The binder covers a mostly helical patch on an antibiotic biosynthesis monooxygenase from Polaromonas sp., along with an adjoining loop and part of a strand. The surface mixes leucine, methionine and valine with the long, charged side chains of lysine, arginine and glutamate.

Target sequence: MIVSLKVKSEYLEEFLNSLNEVLDAMRLETTFVNTIACRSPDDPNSFLLFETWLNREHFMTTELKRAYRVPHEERLGYMLLEKRELAFWTPIRGDFSFGNGWMQGTPR

The binder is a 123-residue nanobody, which starts as: QVQLVESGGGLVQAGGSLRLSCAASGRTFSILIVAWFRQAPGKEREFVAAVIFNGSTKYADSVKGRFTISRDNAKNTVFLQMNSLKPEDTAVYYCAAGIFTIGARNPNWYDYWGQGTQVTVSS

The two are predicted to dock like this:
């Protein structure tokens, strides 16, 4: 799932705090796989979330209705410039590299 | 897919009451919020009231204490009880449903709309 958000400048700090509360709760869900939260380097009000869940229908019927989401979703009503965009995609490949680059990527 | 059908509009004297109904069909389990909006001739569509999936409600200041929104989950129907009606409440009333948001007073945030029902309050 890909989520695109545009946040009003005056709410950037509140938005990040609210988002982190939801992310901290949702990563404990048994159907949660991973998340990557991104901020645009060219527009600091724009955010992109890559979220991977095991089942789309379960997400739509159950995860979206979690009590810990309600305060965040209500705040989004006044924090966003426009309706957030959600699109569902199936991941076909993910690659991650870990560690400090010159300790792991340059064995010499 | 969600379909919404409003009913219960009509002509009423000032100080009177009407009850609007919004019947939802299709993939109704995906609905997170149902709201009523209204539009008077020559004006923009304005927020009236909303109810979210957990039963919480929101009202425009102009209708607080006079209008009550409620939901019958078993029948997939939302009601707007309108009491102490005033001539300025005259408008076409629209039911709207959202599947990805619960906090929007902005009509552009809603995914599905009914065709509207006319409410006319005579002085």
């Amino acid at each position: 799932m890909i989520v695109s958000l545009k946040v009003k400048s005056e709410y950037l700090e509140e938005f990040l705090n609210s988002l982190n509360e939801v992310l901290d709760a949702m990563r404990l869900e048994t159907t949660f796989v991973n998340t990557i939260a991104c901020r645009s380097p060219d527009d600091p009000n724009s955010f992109l979330l890559f979220e991977t869940w095991l089942n789309r229908e379960h997400f739509m019927t159950t995860e979206l209705k979690r009590a810990y989401r309600v305060p965040h979703e209500e705040r989004l009503g006044y924090m966003l410039l426009e309706k957030r965009e959600l699109a569902f995609w199936t991941p076909i490949r993910g690659d991650f590299s870990f560690g400090n680059g010159w300790m792991q990527g340059t064995p010499r | 897919q969600v379909q919404l059908v409003e009913s219960g509009g009509g002509l009423v004297q000032a100080g009177g009451s009407l009850r609007l109904s919004c019947a939802a069909s299709g993939r109704t389990f995906s609905i997170l919020i149902v709201a009523w909006f209204r539009q008077a001739p020559g004006k923009e569509r304005e927020f009236v009231a909303a109810v979210i999936f957990n039963g919480s409600t929101k009202y425009a200041d102009s209708v607080k204490g006079r209008f009550t929104i409620s939901r019958d989950n078993a029948k997939n129907t939302v009601f707007l009880q309108m009491n102490s009606l005033k001539p300025e409440d005259t408008a076409v009333y629209y039911c709207a449903a959202g599947i990805f948001t619960i906090g929007a007073r902005n009509p552009n945030w809603y995914d599905y709309w009914g065709q509207g029902t006319q409410v006319t309050v005579s002085s």

Residues are numbered sequentially along each chain, not by an antibody scheme. Every structure and every verdict on binding here comes from computation rather than experiment.

In the starting model, CDR1 residue F29 rests on target T61 and makes a backbone hydrogen bond to target K65. Binder L32 in CDR1 and F53 in CDR2 lie against the same lysine, and F53 also reaches target V70. In CDR3, F100 contacts target M60, L86 and F88 and has a backbone hydrogen bond to R84, while I102 meets target V70, E73 and E74. Further along CDR3, W109 covers target L76, G77, L80, E82 and K83, and D111 forms a salt bridge with K83. Each variant is built on and compared with the best design so far, called the reference.

The W109E+D111W replacements in CDR3 reduce predicted affinity for the target. Glutamate puts a negative charge where tryptophan covered target L76, L80 and the acidic E82, and tryptophan at 111 cannot keep the salt bridge to target K83. Either change could be costly, but the variant has no reliable bound model to distinguish them. The starting design remains the reference.

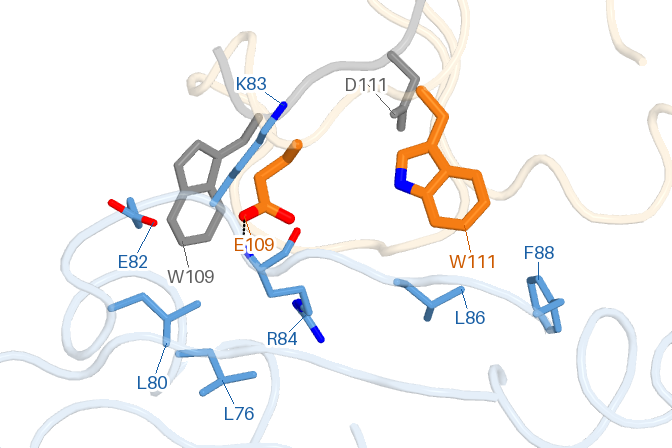
W109E+D111W near target L76, L80, E82 and K83, with old side chains in gray, new ones in orange and target residues in blue. The close-ups each come from a single predicted structure, whose polar contacts are dashed; only those that persist from model to model count as bonds in the text.

The binder carrying N108S+W109F in CDR3 is predicted to outperform the reference. Serine at 108 only grazes target K83, as asparagine did. Phenylalanine at 109 gives up target L76 and G77 but keeps L80, E82 and K83, and binder F100 gains a contact with target L64. A smaller ring seems sufficient for the target loop and may let CDR3 settle better, though neither replacement is tested alone. Both are carried forward.

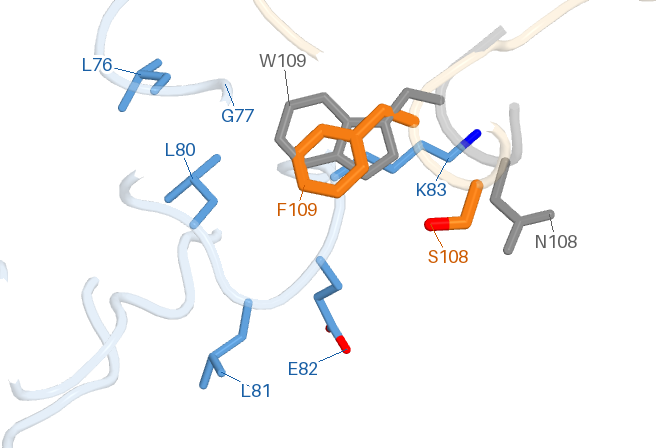
N108S+W109F beside target L76, G77, L80, E82 and K83.

With L32P+I33L introduced in CDR1, predicted affinity falls sharply. In the reference, L32 leans on target K65, while I33 has no consistent partner on the target. The variant cannot be placed with confidence. Proline restricts the backbone and leucine branches differently from isoleucine, so either could reshape the loop, and the pair is not kept.

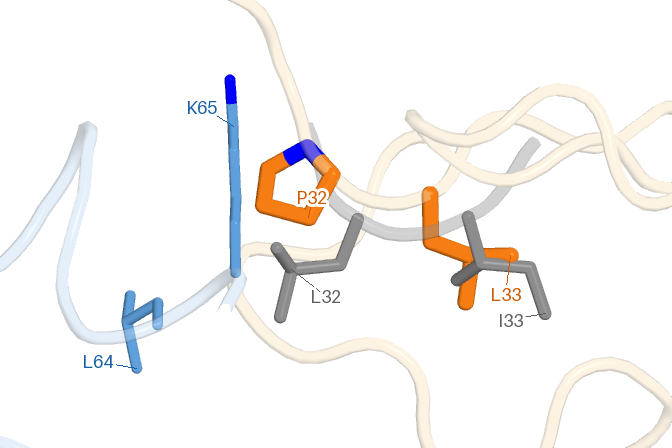
L32P+I33L next to target L64 and K65.

F53H+D111N is flagged by the prediction as probably much looser than the reference. Histidine offers a smaller, more polar ring where CDR2 meets target K65 and V70. Asparagine in CDR3 keeps roughly the shape of aspartate but lacks the charge that pairs with target K83. No dependable complex emerges, plausibly because two separate contacts weaken at once, and the reference stands.

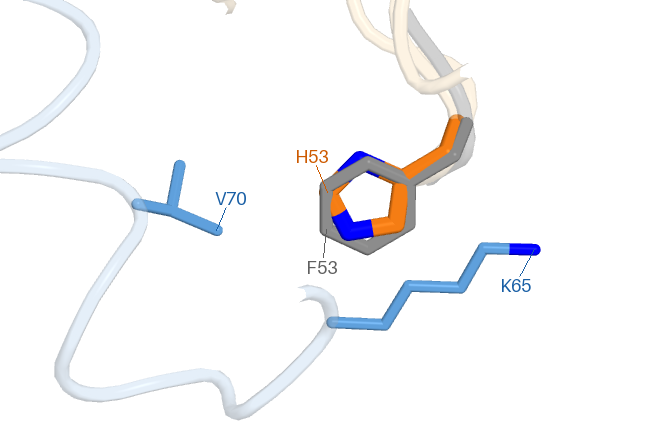
F53H, superimposed on the reference pose, with target K65 and V70.

With S30I+F53P in place, the modelled binder appears to underperform the reference by a wide margin. S30 in CDR1 only skims target M60, and isoleucine adds branched bulk there. Proline removes the CDR2 ring that lies on target K65 and V70 and constrains the backbone. The new contacts are uncertain, but a second setback involving F53 suggests that its ring is useful. Neither replacement is retained.

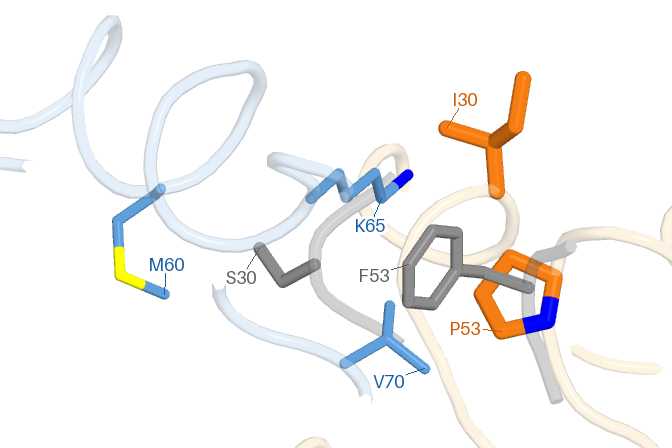
S30I+F53P on the reference pose, near target M60, K65 and V70.

Consider I31V+I52L, which is predicted to hurt binding badly. Both changes are conservative, and the original residues make only glancing contact: I31 in CDR1 with target K65, and I52 in CDR2 with target V70 and E74. The variant has no trustworthy placement, and the contacts do not explain so large a loss. The reference is unchanged.

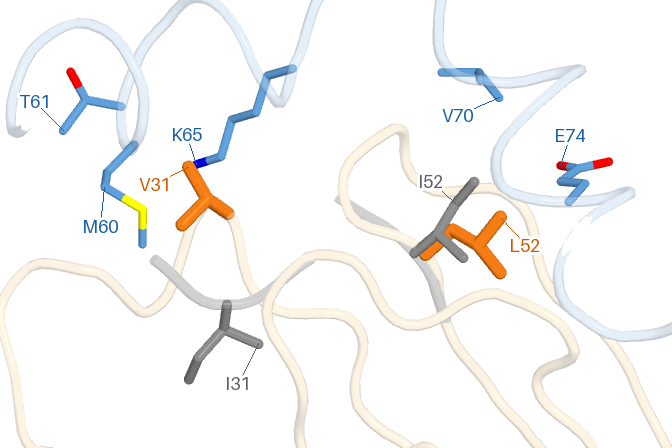
I31V+I52L overlaid on the reference pose, with target K65, V70 and E74.

The F29P+V34M replacements in CDR1 greatly reduce computed affinity. Proline removes the ring resting on target T61 and may disturb the backbone hydrogen bond to target K65. Binder V34 has no persistent target contact, so methionine would more likely act through the nanobody's own packing. Without a settled model both ideas remain inferences, and the pair is dropped.

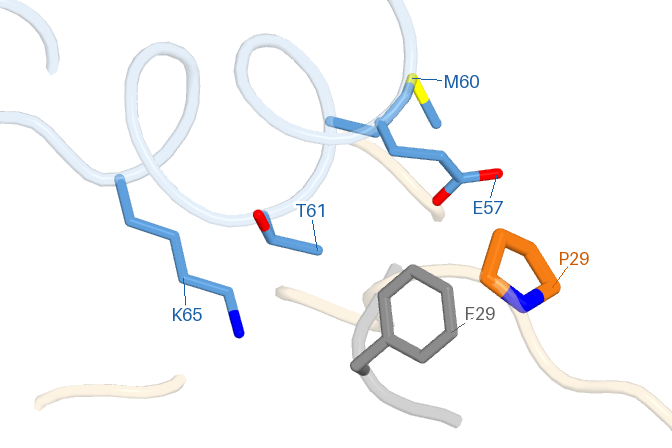
F29P placed on the reference pose, beside target M60, T61 and K65.

The binder carrying L32P+I102A is predicted to outperform the reference by a large margin. In CDR3, isoleucine at 102 lay against target E73. Alanine keeps that contact, adds a backbone hydrogen bond to E73 and reaches target L76, which suggests that a shorter side chain lets the loop approach the helix. In CDR1, proline at 32 gives up the contact with target K65.

The surrounding interface shifts too. Binder S30 gains a hydrogen bond to target K65 as F29 loses its own, F100 trades packing on target M60 for R84, and F53 leaves target V70. Binder R27 comes near target R56, a potentially repulsive pairing. The new contacts make I102A an attractive explanation, but the credit cannot be divided. L32P, earlier part of a losing pair, is at least tolerated here. Both replacements enter the reference.

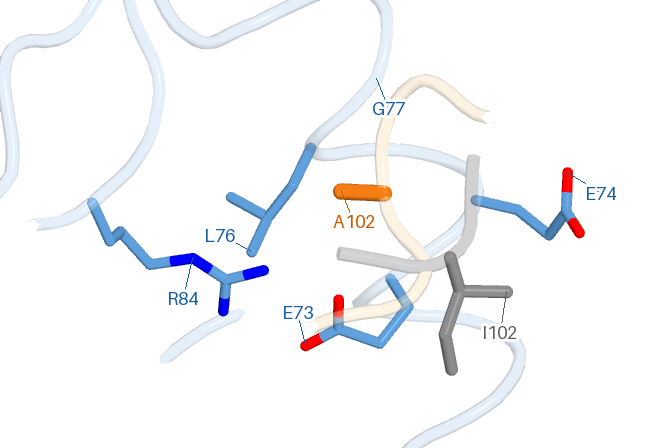
I102A among target E73, E74, L76, G77 and R84.

With F29L+G103H introduced, modelled affinity drops steeply. F29 in CDR1 now rests on target M60, and leucine remains hydrophobic but changes the shape. G103 in CDR3 just brushes target G77, where there may be little room for a histidine ring. The variant yields no reliable arrangement to confirm this and is set aside.

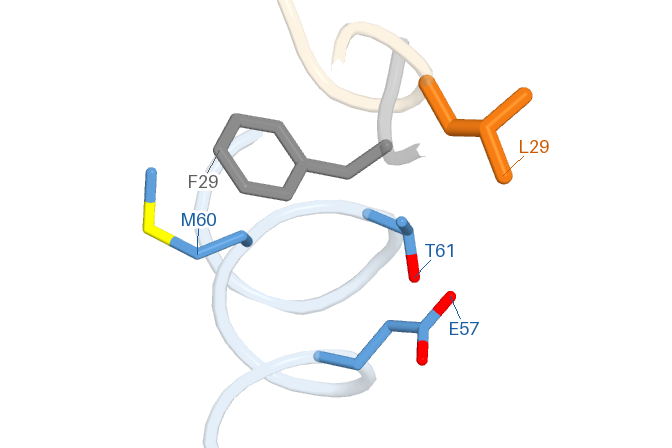
F29L superimposed on the reference pose, with target E57, M60 and T61.

The prediction flags G103V+F109L, both in CDR3, as probably far looser than the reference. Valine adds bulk near target G77 and narrows the backbone angles that glycine allows. Leucine removes the flat ring lying across target L80, E82 and K83. Either could unseat the loop, though the bound geometry is unresolved, and the reference stays.

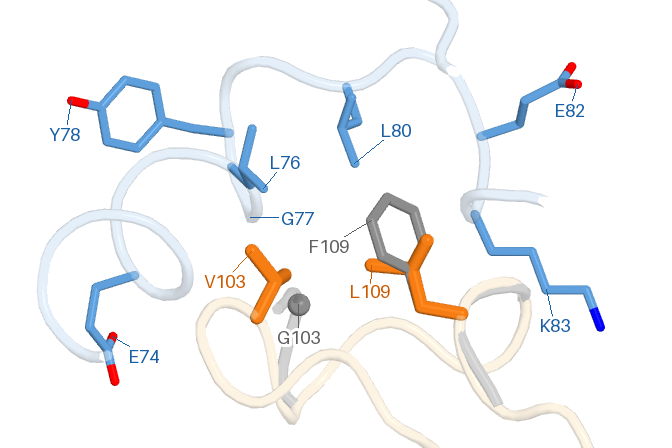
G103V+F109L on the reference pose, near target G77, L80, E82 and K83.

With F100G+F109T in place, the binder appears in the computation to fall far short of the reference. CDR3 loses two rings: F100, which contacts target L64, E73, R84 and L86, and F109, which lies on the target loop. Glycine and threonine can cover little of that surface, a likely reason why no convincing complex forms. Both phenylalanines stay in the reference.

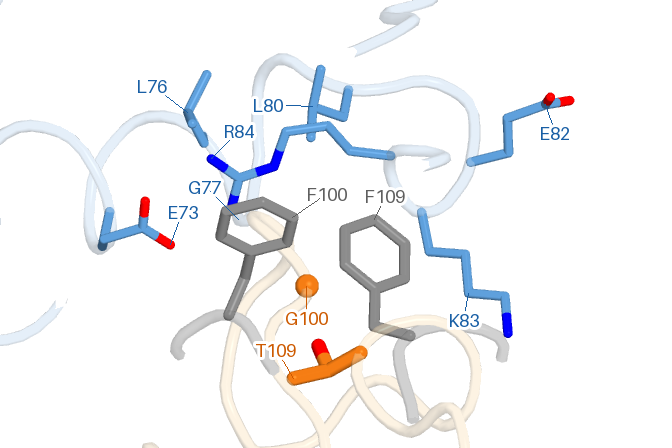
F100G+F109T overlaid on the reference pose, with target E73, L80, K83 and R84.

Now take G103E+F109A in CDR3, which is expected to hurt binding severely. Alanine leaves only a methyl group in place of the ring on target L80, E82 and K83. Glutamate brings bulk and charge close to target G77, on a helix that already carries E73 and E74. Lost packing, crowding and repulsion are all plausible, but no firm model separates them. The pair is not carried forward.

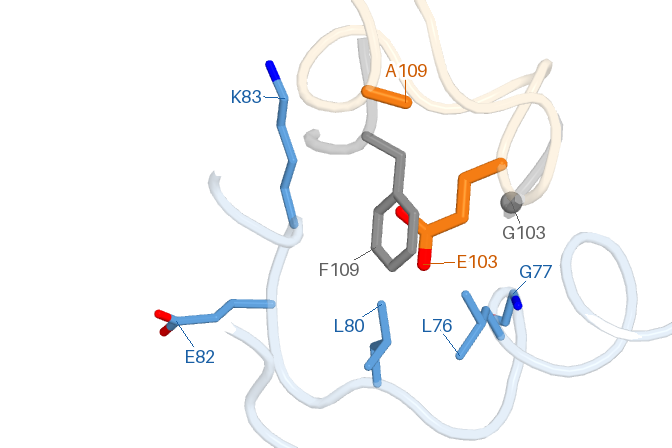
G103E+F109A beside target G77, L80, E82 and K83.

The T101N+F109Y replacements in CDR3 strongly reduce predicted affinity. T101 in the reference makes a backbone hydrogen bond to target E73, whereas asparagine merely lies against that residue. Tyrosine at 109 holds target E82 and K83 but loses L80, perhaps because its hydroxyl shifts the ring. A hydrogen bond and a hydrophobic contact disappear together, so either may contribute. The reference is retained.

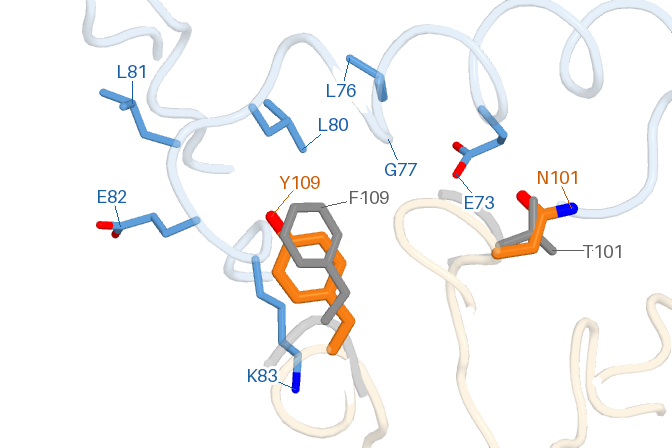
T101N+F109Y with target E73, L80, E82 and K83.

The binder carrying F29S+T101N is predicted to underperform the reference. In CDR1, serine at 29 leaves target M60 and makes a backbone hydrogen bond to target K65, while binder S30 gives up its bond to K65 and takes over M60. In CDR3, asparagine again lacks the backbone hydrogen bond to target E73. Since CDR1 largely exchanges partners, that missing bond is the likelier cost. Neither replacement is kept.

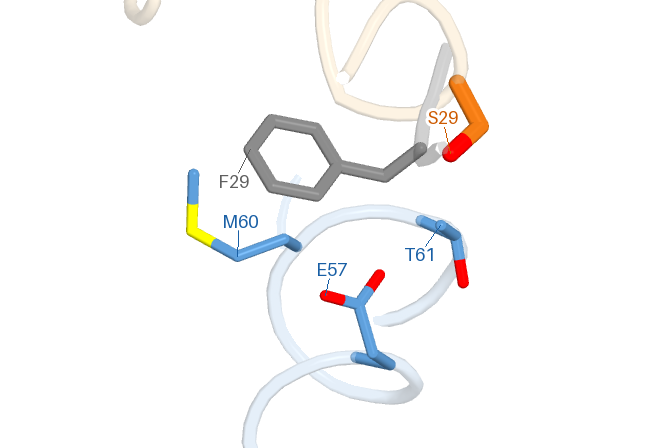
F29S near target E57, M60 and T61.

With I99M+G103E introduced in CDR3, computed affinity falls a long way. I99 sits against target M60, and methionine is a more flexible, unbranched substitute. Glutamate again replaces the glycine beside target G77, and the new contacts cannot be assigned. Every variant that alters G103 fares much worse, which implicates that position, although each has a second replacement. The reference holds.

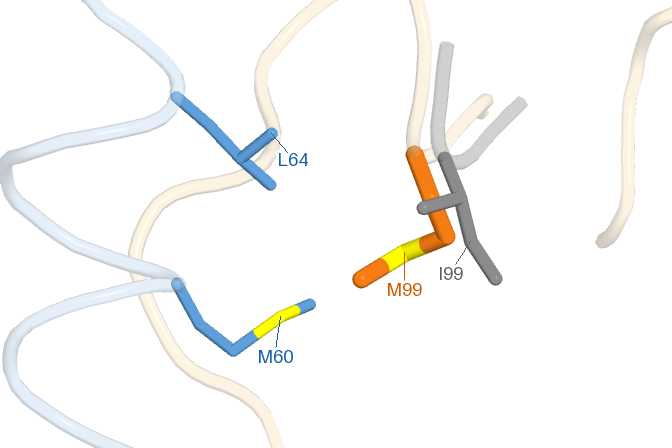
I99M next to target M60 and L64.

F29D+F109Y is flagged as probably indistinguishable from the reference in predicted binding. In CDR1, aspartate exchanges target M60 for T61 and makes a backbone hydrogen bond to target K65, but sits near the like charge of target E57. Binder S30 again switches from K65 to M60 on the target, and tyrosine in CDR3 again loses target L80. Unless the two replacements offset each other, both are tolerated, which points toward T101N in the earlier pairs containing it. With no gain, the reference stays.

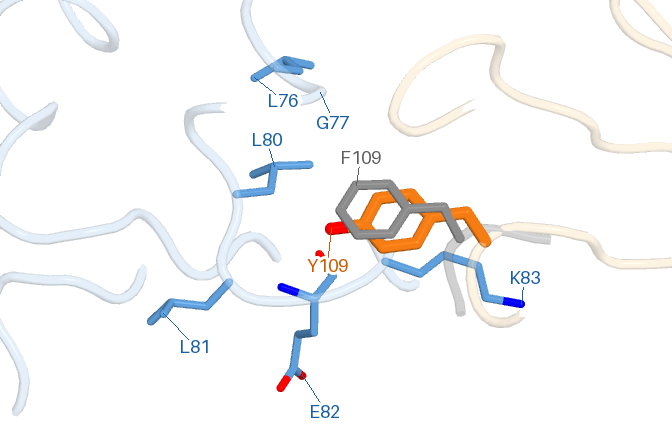
F109Y beside target L76, L80, E82 and K83.

With F100E+A102Q in place, the modelled binder appears to underperform the reference heavily. Glutamate puts a charge where the CDR3 ring lay among target L64, L86, E73 and R84, and any attraction to the arginine seems insufficient to compensate. Glutamine restores bulk where alanine fits against target E73 and L76. No dependable structure supports either explanation directly, and the pair is discarded.

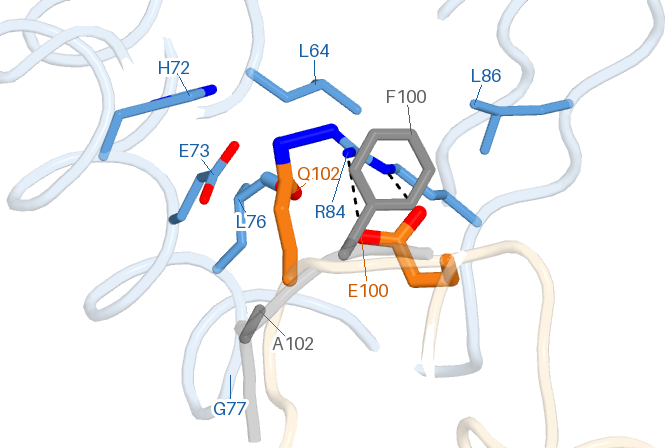
F100E+A102Q among target L64, E73, L76, R84 and L86.

The best design overall carries L32P+I102A+N108S+W109F. It is predicted to bind far better than the start, with moderate confidence in its modelled interface.

Final sequence: QVQLVESGGGLVQAGGSLRLSCAASGRTFSIPIVAWFRQAPGKEREFVAAVIFNGSTKYADSVKGRFTISRDNAKNTVFLQMNSLKPEDTAVYYCAAGIFTAGARNPSFYDYWGQGTQVTVSS

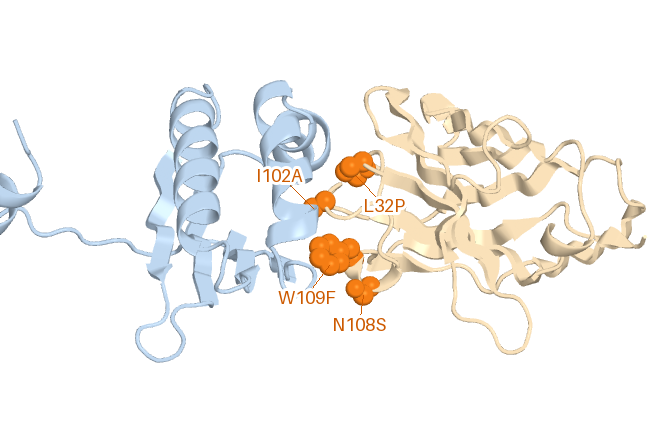
The whole final complex, with the target in pale blue, the binder in pale orange and the side chains that differ from the start as orange spheres.

The predictions favor a binder that holds this target mainly through CDR3. They prefer phenylalanine at 100, against target L64, L86, E73 and R84, and a single aromatic ring at 109, where phenylalanine covers target L80, E82 and K83 and tyrosine is tolerated in one pairing. Between these, they favor threonine at 101, a small residue such as alanine at 102 and glycine at 103, a stretch that makes backbone hydrogen bonds to target E73. A hydrophobic I99 on target M60 and an acidic D111 opposite target K83 complete the loop's contribution.

Outside CDR3, the favored design meets target K65 with the ring of F53 and a hydrogen bond from S30. Binder F29 covers target M60, but looks replaceable when S30 takes over that contact. The predictions argue against bulk at 102 or 103, asparagine at 101, non-aromatic residues at 100 or 109, and loss of F53 or of the charge at 111. They also counsel care with conservative changes at binder I31, I33 and I52. Because every variant changes two residues, each of these preferences is inferred from pairs.